Substitutions in a minibinder against lumazine synthase

The starting design was a helical minibinder of 81 residues that could not be placed with confidence anywhere on its target, 6,7-dimethyl-8-ribityllumazine synthase from Alphaproteobacteria. All structures and binding outcomes described here were computed, and none was measured.

Target sequence: MTKIAVICASWNEDIVASARKSFEAEMTRQGFPQNSIEVFYVPGSLEIPLTGKILLENGYDIAVGIGFVVNGGIYRHEFVGQAVVDGIVNVQLQTGKPFLSVVLTPITFNEHVPENVKYFIDHMVIKGREAAHACVKMLEFTGKRKQAA

Starting design: GLAELFKMIMDIAKENKLTEEETDRLFDYAFHGGPDAEQDENGNYLITEEEVEEFIERLENDPELAKEVLEEIVEKLKKER

Predicted complex (target, then binder):
């Protein structure tokens, strides 16, 4: 049975969950049973690459990282986003397995403006669906699409 | 299993009201050999990848040990405040 790991950063949970739920719904529509997907929660987006490495080395066929990186700490969010993407690419090369990224680094975001939050919740629905389509394509490419009806 | 280990880490961080930075460090120690994980001057862990894999497997298969290790890391982080 195909094993799909979805790795969710814990910050901005509502926005990240929007992409996760959209991904899961589209994978179901594509014929993947719910038990082919396992969700893992990590502190933040910087923990996505290590987590993916562990999972891809332990029987998962593909990993999908979901994160939402904004300014709010010591580091500029663009550098965090780049570090995550670079880490994901390195893990793919190390494991030889696909590792998809849904890690957004919006230029501006104010969590105290409900319209701003809603915009990204809605936007992540699209990103989650796109990630599912990419996931299916990568599983076909690697010969791991075994559970489609 | 691994999903349960990841959940335990996040639950312990929440229960102890760890900061974002402390939670990142808890995660990092947990996956690099525990509270006594040794690092060089540049922050690189001295433990080998094989030793990391064995350590993670032990935590995955022994929830009581995992909890003890995680709580010891939390105590270390609190002393560093």
């Amino acid at each position: 049975m195909t094993k799909i790991a979805v790795i969710c950063a814990s910050w901005n949970e509502d926005i990240v969950a929007s992409a996760r739920k959209s991904f899961e719904a589209e994978m179901t529509r594509q014929g993947f049973p719910q038990n082919s997907i396992e969700v893992f929660y990590v502190p933040g987006s910087l923990e996505i690459p290590l987590t993916g490495k562990i999972l891809l080395e332990n029987g998962y066929d593909i990993a999908v990282g979901i994160g939402f990186v904004v300014n709010g700490g010591i580091y500029r969010h663009e550098f965090v986003g780049q570090a995550v993407v670079d880490g994901i690419v390195n893990v793919q090369l190390q494991t030889g397995k696909p590792f998809l990224s849904v890690v957004l680094t919006p230029i501006t975001f104010n969590e105290h403006v409900p319209e701003n939050v809603k915009y990204f919740i809605d936007h992540m629905v699209i990103k989650g669906r796109e990630a599912a389509h990419a996931c299916v394509k990568m599983l076909e490419f690697t010969g791991k699409r075994k559970q489609a009806a | 299993g691994l999903a349960e280990l990841f959940k335990m880490i996040m639950d312990i961080a929440k229960e102890n009201k760890l900061t974002e930075e402390e939670t990142d460090r808890l995660f990092d120690y947990a996956f690099h050999g525990g509270p006594d994980a040794e690092q060089d001057e540049n922050g690189n862990y001295l433990i080998t990848e094989e030793e990391v894999e064995e350590f993670i497997e032990r935590l995955e298969n022994d929830p009581e040990l995992a909890k003890e290790v995680l709580e010891e890391i939390v105590e270390k982080l609190k002393k560093e405040r």

Each mutant was made from, and compared with, the best design so far, called the template. Substitutions were always in the binder.

The first mutant changed methionine 10 to tyrosine in helix 1, where the methionine had no assignable contacts. Its predicted interface was worse than that of the template. The mutant also lacked a reliable placement, so no contact explained the cost of the aromatic ring.

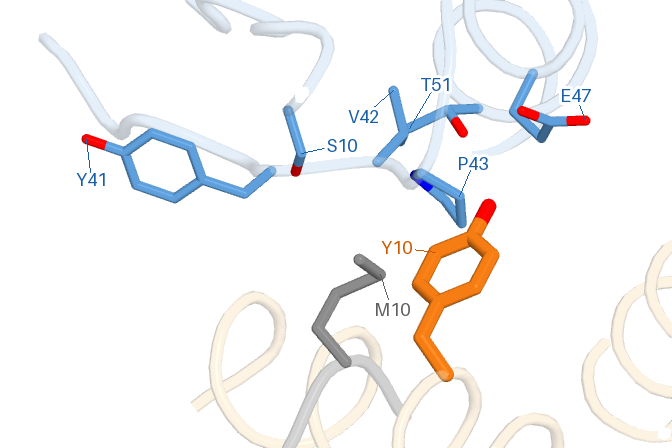
Methionine 10 to tyrosine, with the old side chain in gray, the new one in orange and target residues, including Tyr41, Val42 and Pro43, in blue. Here and below, any dashes link polar atoms that lie close in one sampled model; the text follows the consensus of the predictions, so the two can differ.

Changing methionine 10 to lysine put a positive charge at the same position. Predicted binding weakened relative to the template, and the binding mode remained undefined. Lysine is long and flexible like methionine, which suggested that those properties alone were not enough here.

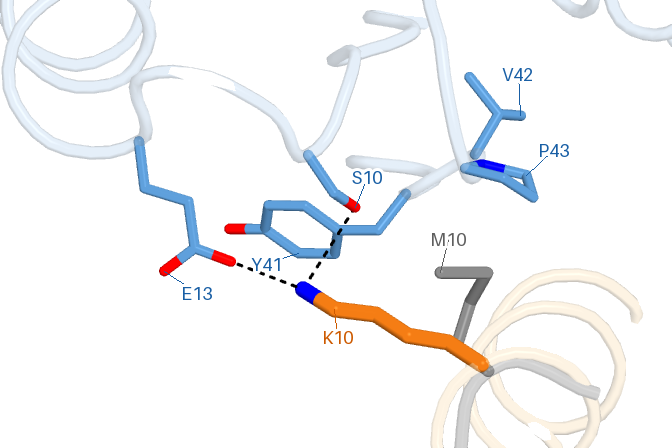
Methionine 10 to lysine, with target Glu13, Tyr41, Val42 and Pro43.

Methionine 10 to valine was combined with glutamate 20 to aspartate in helix 2, shortening two side chains with no known partners. This variant was expected to bind less avidly than the template. It found no dependable position on the target, and the effects of the two substitutions could not be separated.

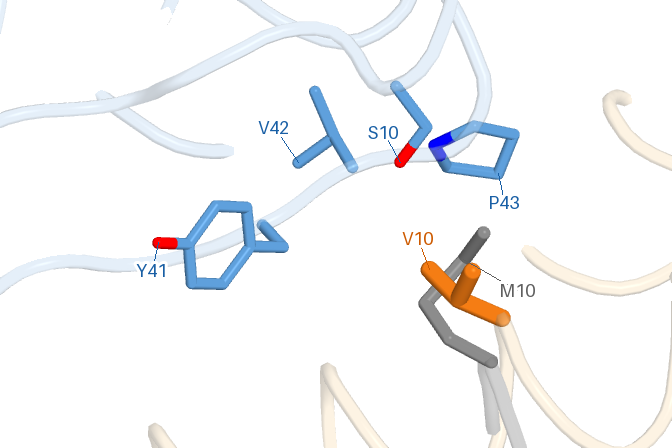
Methionine 10 to valine, with target Ser10, Tyr41, Val42 and Pro43.

Alanine 3 to aspartate added an acid near the start of helix 1, still in the starting design. With it in place, the binder was predicted to bind about the same. Its placement stayed uncertain, and the substitution was not kept.

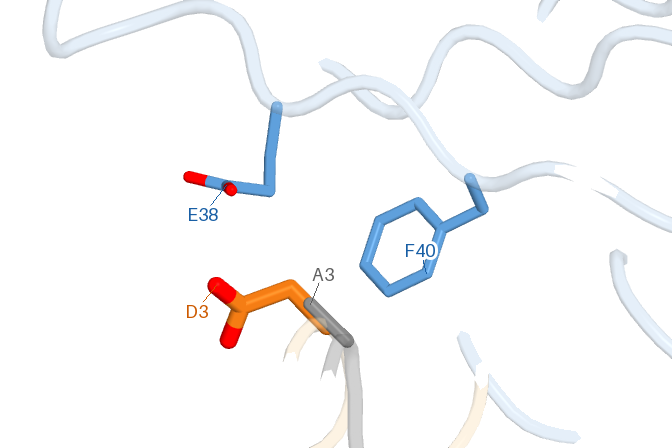
Alanine 3 to aspartate, with target Glu38 and Phe40.

Alanine 3 to serine put a small hydroxyl group there instead. In the predictions, this mutant performed like the template. It did adopt a defined pose, with Ser3 lying against target Glu38 and Phe40 and hydrogen bonding to the glutamate. An exposed hydrogen bond may gain little over bonds to water, and the starting design remained the template.

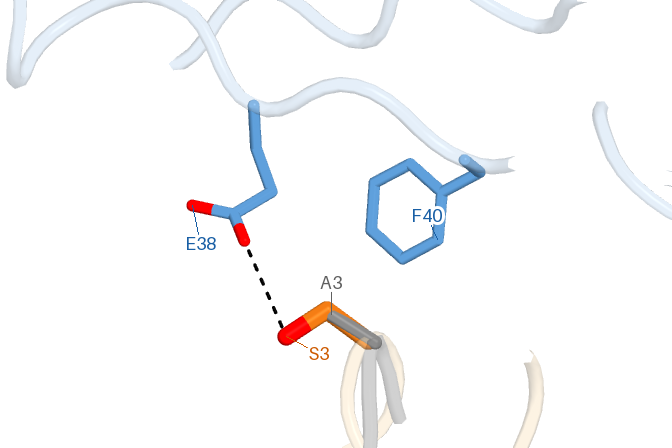
Alanine 3 to serine, with target Glu38 and Phe40.

Glutamate 20 to arginine and phenylalanine 27 to tyrosine were made together in helix 2, where neither original residue had established contacts. The modelled interface was better than that of the template, and both were carried forward. Arg20 rested on target Trp11, possibly as a cation against an aromatic face. Tyr27 lay against target Val42, Pro43 and Glu47, and formed hydrogen bonds to the backbone of Glu47 and Thr51 and to the Thr51 side chain. Its hydroxyl may have anchored the ring in a way unavailable to phenylalanine, although neither substitution was tested alone.

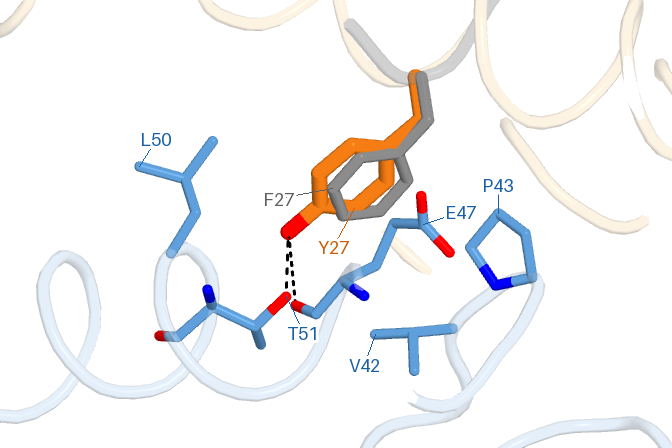
Phenylalanine 27 to tyrosine, with target Val42, Pro43, Glu47, Leu50 and Thr51.

In helix 3, isoleucine 56 to tyrosine replaced a residue that touched target Ile54. The variant was expected to bind about as well as the template and was not retained. Tyr56 kept that contact and added a hydrogen bond to target Asn58, which brought no evident benefit in this background.

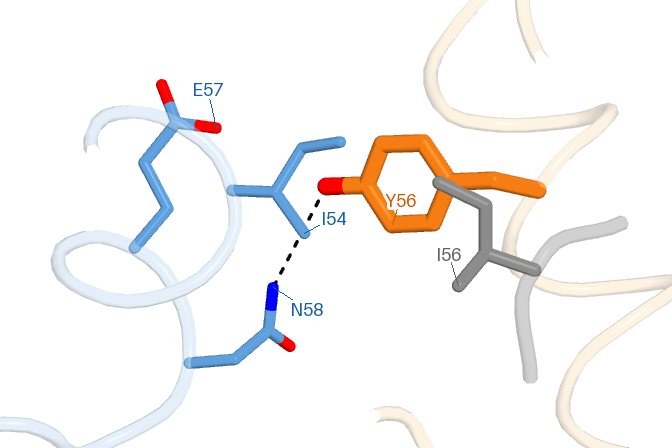
Isoleucine 56 to tyrosine, with target Ile54, Glu57 and Asn58.

Alanine 3 to proline altered a residue that now sat against target Glu38 and Phe40. With proline in place, the binder was predicted to bind better, and it became the template. Pro3 touched the same two residues. Its ring may have fitted the target phenylalanine more snugly or steadied the first turn of the helix, where proline is often well tolerated.

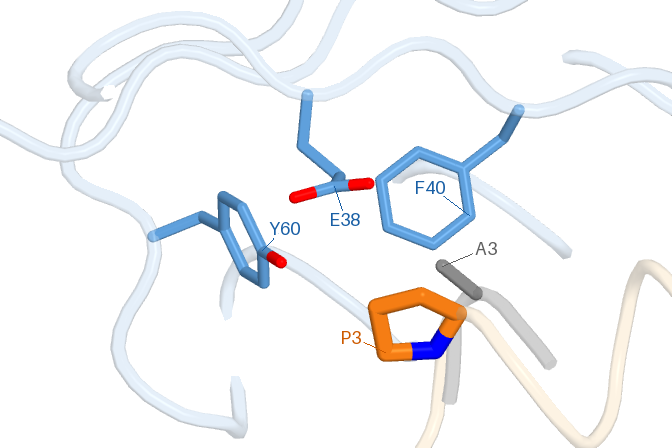
Alanine 3 to proline, with target Glu38, Phe40 and Tyr60.

Isoleucine 56 to tyrosine was then repeated on the Pro3 template, in which the isoleucine still met target Ile54. The mutant outperformed the template in the predictions and replaced it. Tyr56 again contacted target Ile54 and hydrogen bonded to Asn58, but now also packed against that asparagine. Elsewhere, binder Tyr27 lost contact with target Val42, and binder Glu53 was no longer near the similarly charged target Glu57. Closer packing and reduced repulsion may both have helped, and the two results for this substitution suggested that its value depended on the surrounding design.

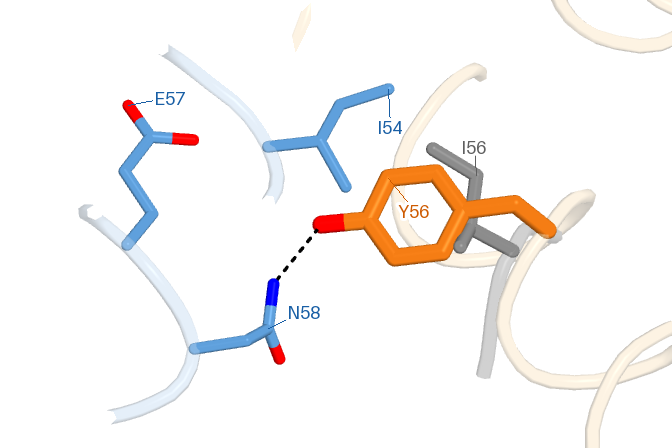
Isoleucine 56 to tyrosine, shown beside target Ile54, Glu57 and Asn58.

Proline 3 to valine was paired with phenylalanine 31 to glutamine in helix 2. The proline had touched target Glu38 and Phe40, and the phenylalanine target Ile54. The predicted interface was far worse than that of the template, and the binder could no longer be placed reliably. Disturbing two separate nonpolar contacts was a plausible cause, with the share of each unknown.

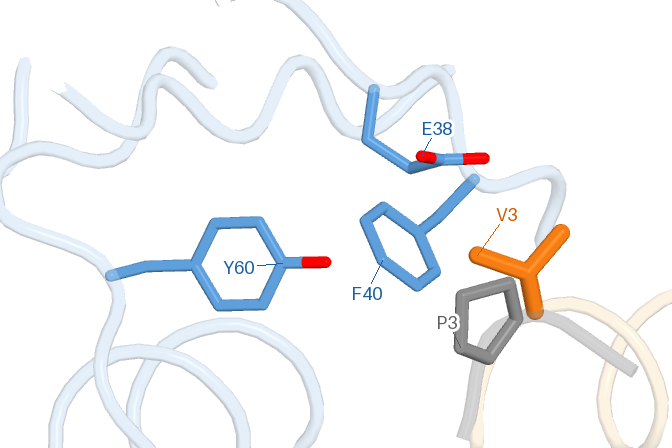
Proline 3 to valine, laid onto the template's pose, with target Glu38, Phe40 and Tyr60.

Phenylalanine 31 to valine, made alone, put a smaller nonpolar group in place of the ring touching target Ile54. Computed binding weakened greatly relative to the template. Val31 still reached Ile54, but binder Leu2 no longer did, binder Tyr56 lost its hydrogen bond to target Asn58, and binder Glu53 came back near target Glu57. The bulk of phenylalanine therefore appeared to support the fit of all three helices.

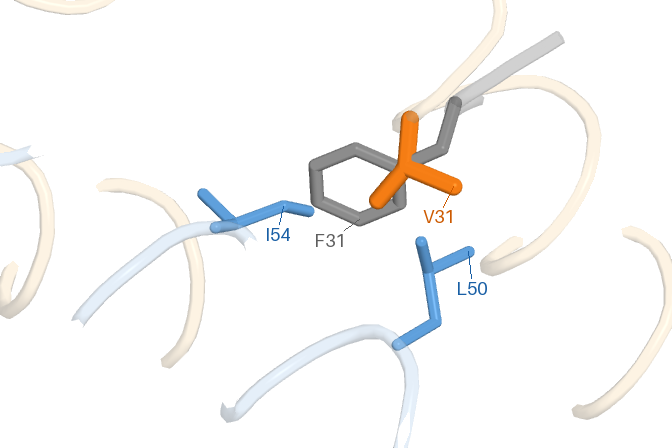
Phenylalanine 31 to valine, with target Leu50 and Ile54.

Methionine 10 to tyrosine was next combined with tyrosine 56 to isoleucine. Met10 had lain across target Tyr41, Val42 and Pro43, while Tyr56 had engaged target Ile54 and Asn58. The mutant was predicted to underperform the template by a wide margin and had no trustworthy pose. Both changes may have contributed, since each installed the less favored residue from an earlier comparison.

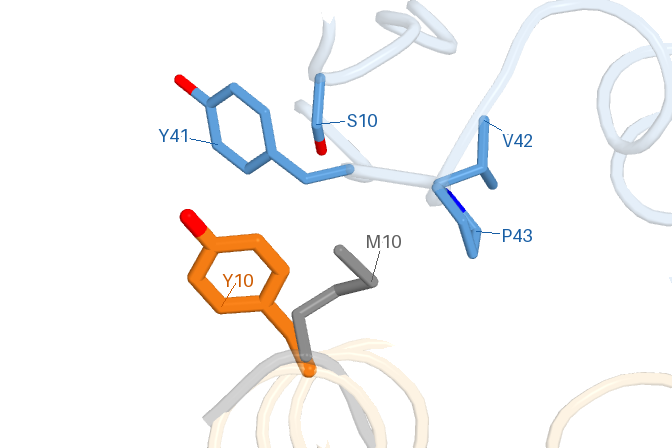
Methionine 10 to tyrosine, with target Ser10, Tyr41, Val42 and Pro43.

Aspartate 24 to glutamine, in helix 2, replaced an acid that sat close to the negative charge of target Glu47. The variant was predicted to bind more avidly and became the new template. Gln24 packed against Glu47 and formed a hydrogen bond with it. The longer, neutral side chain probably turned a repulsion into a favorable contact by offering an amide donor to the carboxylate.

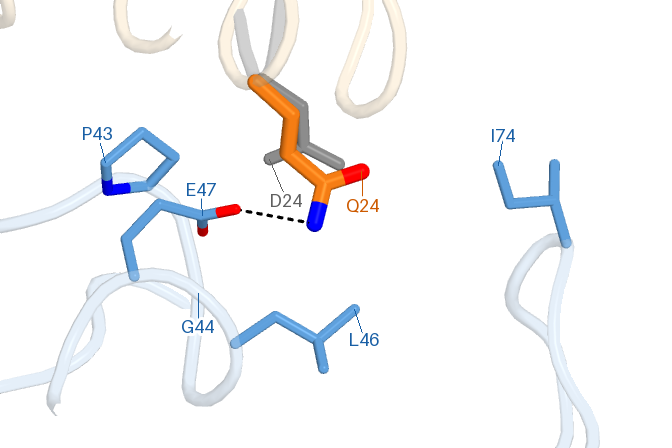
Aspartate 24 to glutamine, with target Pro43, Gly44, Leu46, Glu47 and Ile74.

One helical turn along, aspartate 28 to asparagine neutralized another acid near target Glu47. With this substitution in place, the binder was expected to bind far worse than the template. Asn28 only grazed Glu47, and binder Glu53 again approached target Glu57. These contacts did not readily explain so large a loss, but the result showed that like charges lying close together were not a sufficient reason to remove one.

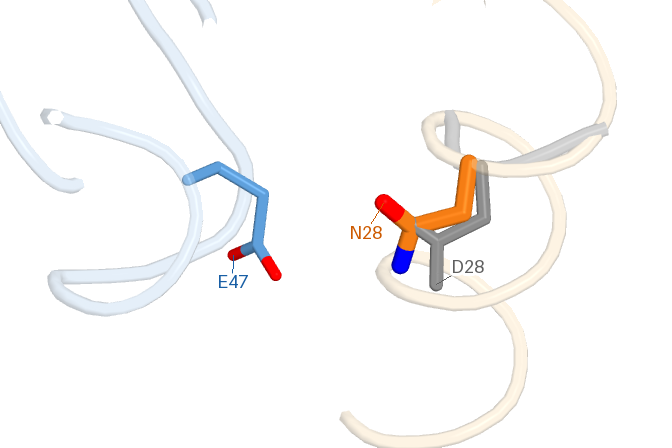
Aspartate 28 to asparagine, with target Glu47.

Threonine 23 to serine was then made together with aspartate 28 to asparagine. In helix 2 of the template, Thr23 touched target Pro43 and Asp28 lay near target Glu47. The mutant fell far short of the template in predicted binding. Ser23 kept the proline contact, while Asn28 just brushed target Glu47 and Leu50. Binder Tyr27 regained target Val42 but lost its hydrogen bond to the Glu47 backbone, binder Phe6 reached target Ile54, and binder Glu49 drew near the acidic target Glu57. Because Asn28 alone had been very costly, the loss could not be assigned to the serine.

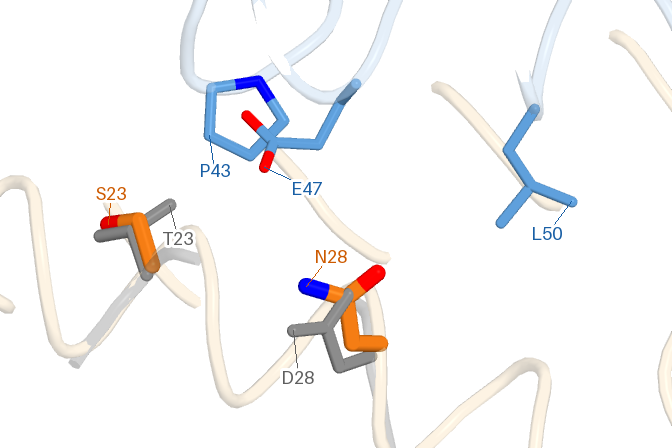
Threonine 23 to serine and aspartate 28 to asparagine, with target Pro43, Glu47 and Leu50.

Threonine 23 to tyrosine was paired with tyrosine 56 to methionine. Thr23 had rested on target Pro43, and Tyr56 had touched target Ile54 and hydrogen bonded to Asn58. The computed interface was far worse than that of the template. Tyr23 covered target Val42 and Pro43, and binder Met10 lost both contacts, while Met56 kept Ile54 without the hydrogen bond. The new ring may have crowded out Met10, although the missing bond to Asn58 could also have mattered.

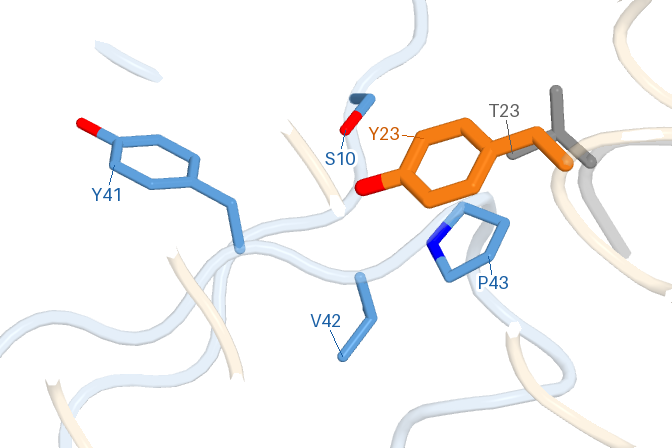
Threonine 23 to tyrosine, with target Ser10, Tyr41, Val42 and Pro43.

The best design carried alanine 3 to proline, glutamate 20 to arginine, aspartate 24 to glutamine, phenylalanine 27 to tyrosine and isoleucine 56 to tyrosine. It was predicted to bind far better than the starting design, and its interface was modelled with confidence.

Final design: GLPELFKMIMDIAKENKLTREETQRLYDYAFHGGPDAEQDENGNYLITEEEVEEFYERLENDPELAKEVLEEIVEKLKKER

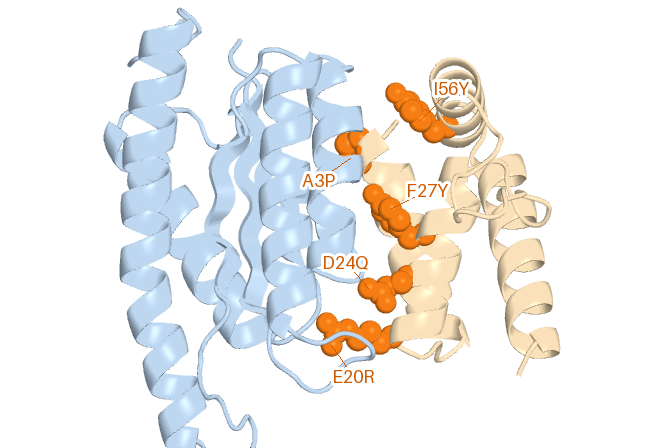
The final complex, with the target in pale blue, the binder in pale orange and side chains that differ from the start as orange spheres.

Overall, the predictions favored a binder that covered the target's nonpolar side chains from Phe40 to Pro43 and around Ile54, with hydrogen bonds to neighboring polar groups. On helix 1, they favored proline at position 3, against target Glu38 and Phe40, and a flexible, nonpolar methionine at position 10. On helix 2, they favored a neutral glutamine donor at position 24 for target Glu47 and a large phenylalanine ring at position 31 for target Ile54. Arg20 and Tyr27 were favored as a pair, the first on target Trp11 and the second bonded to target Glu47 and Thr51. On helix 3, tyrosine at position 56, reaching target Asn58, was preferred once Pro3 was present. Packing by binder Leu2, Phe6 and Thr23 and a salt bridge from binder Glu49 to target Lys53 completed the interface, though none was tested in isolation.

The predictions argued against tyrosine or lysine at binder position 10, shrinking Phe31 to valine, and replacing Asp28 with asparagine despite its acidic neighbor on the target. They also disfavored a bulky ring at position 23 combined with loss of the hydrogen-bonding tyrosine at position 56.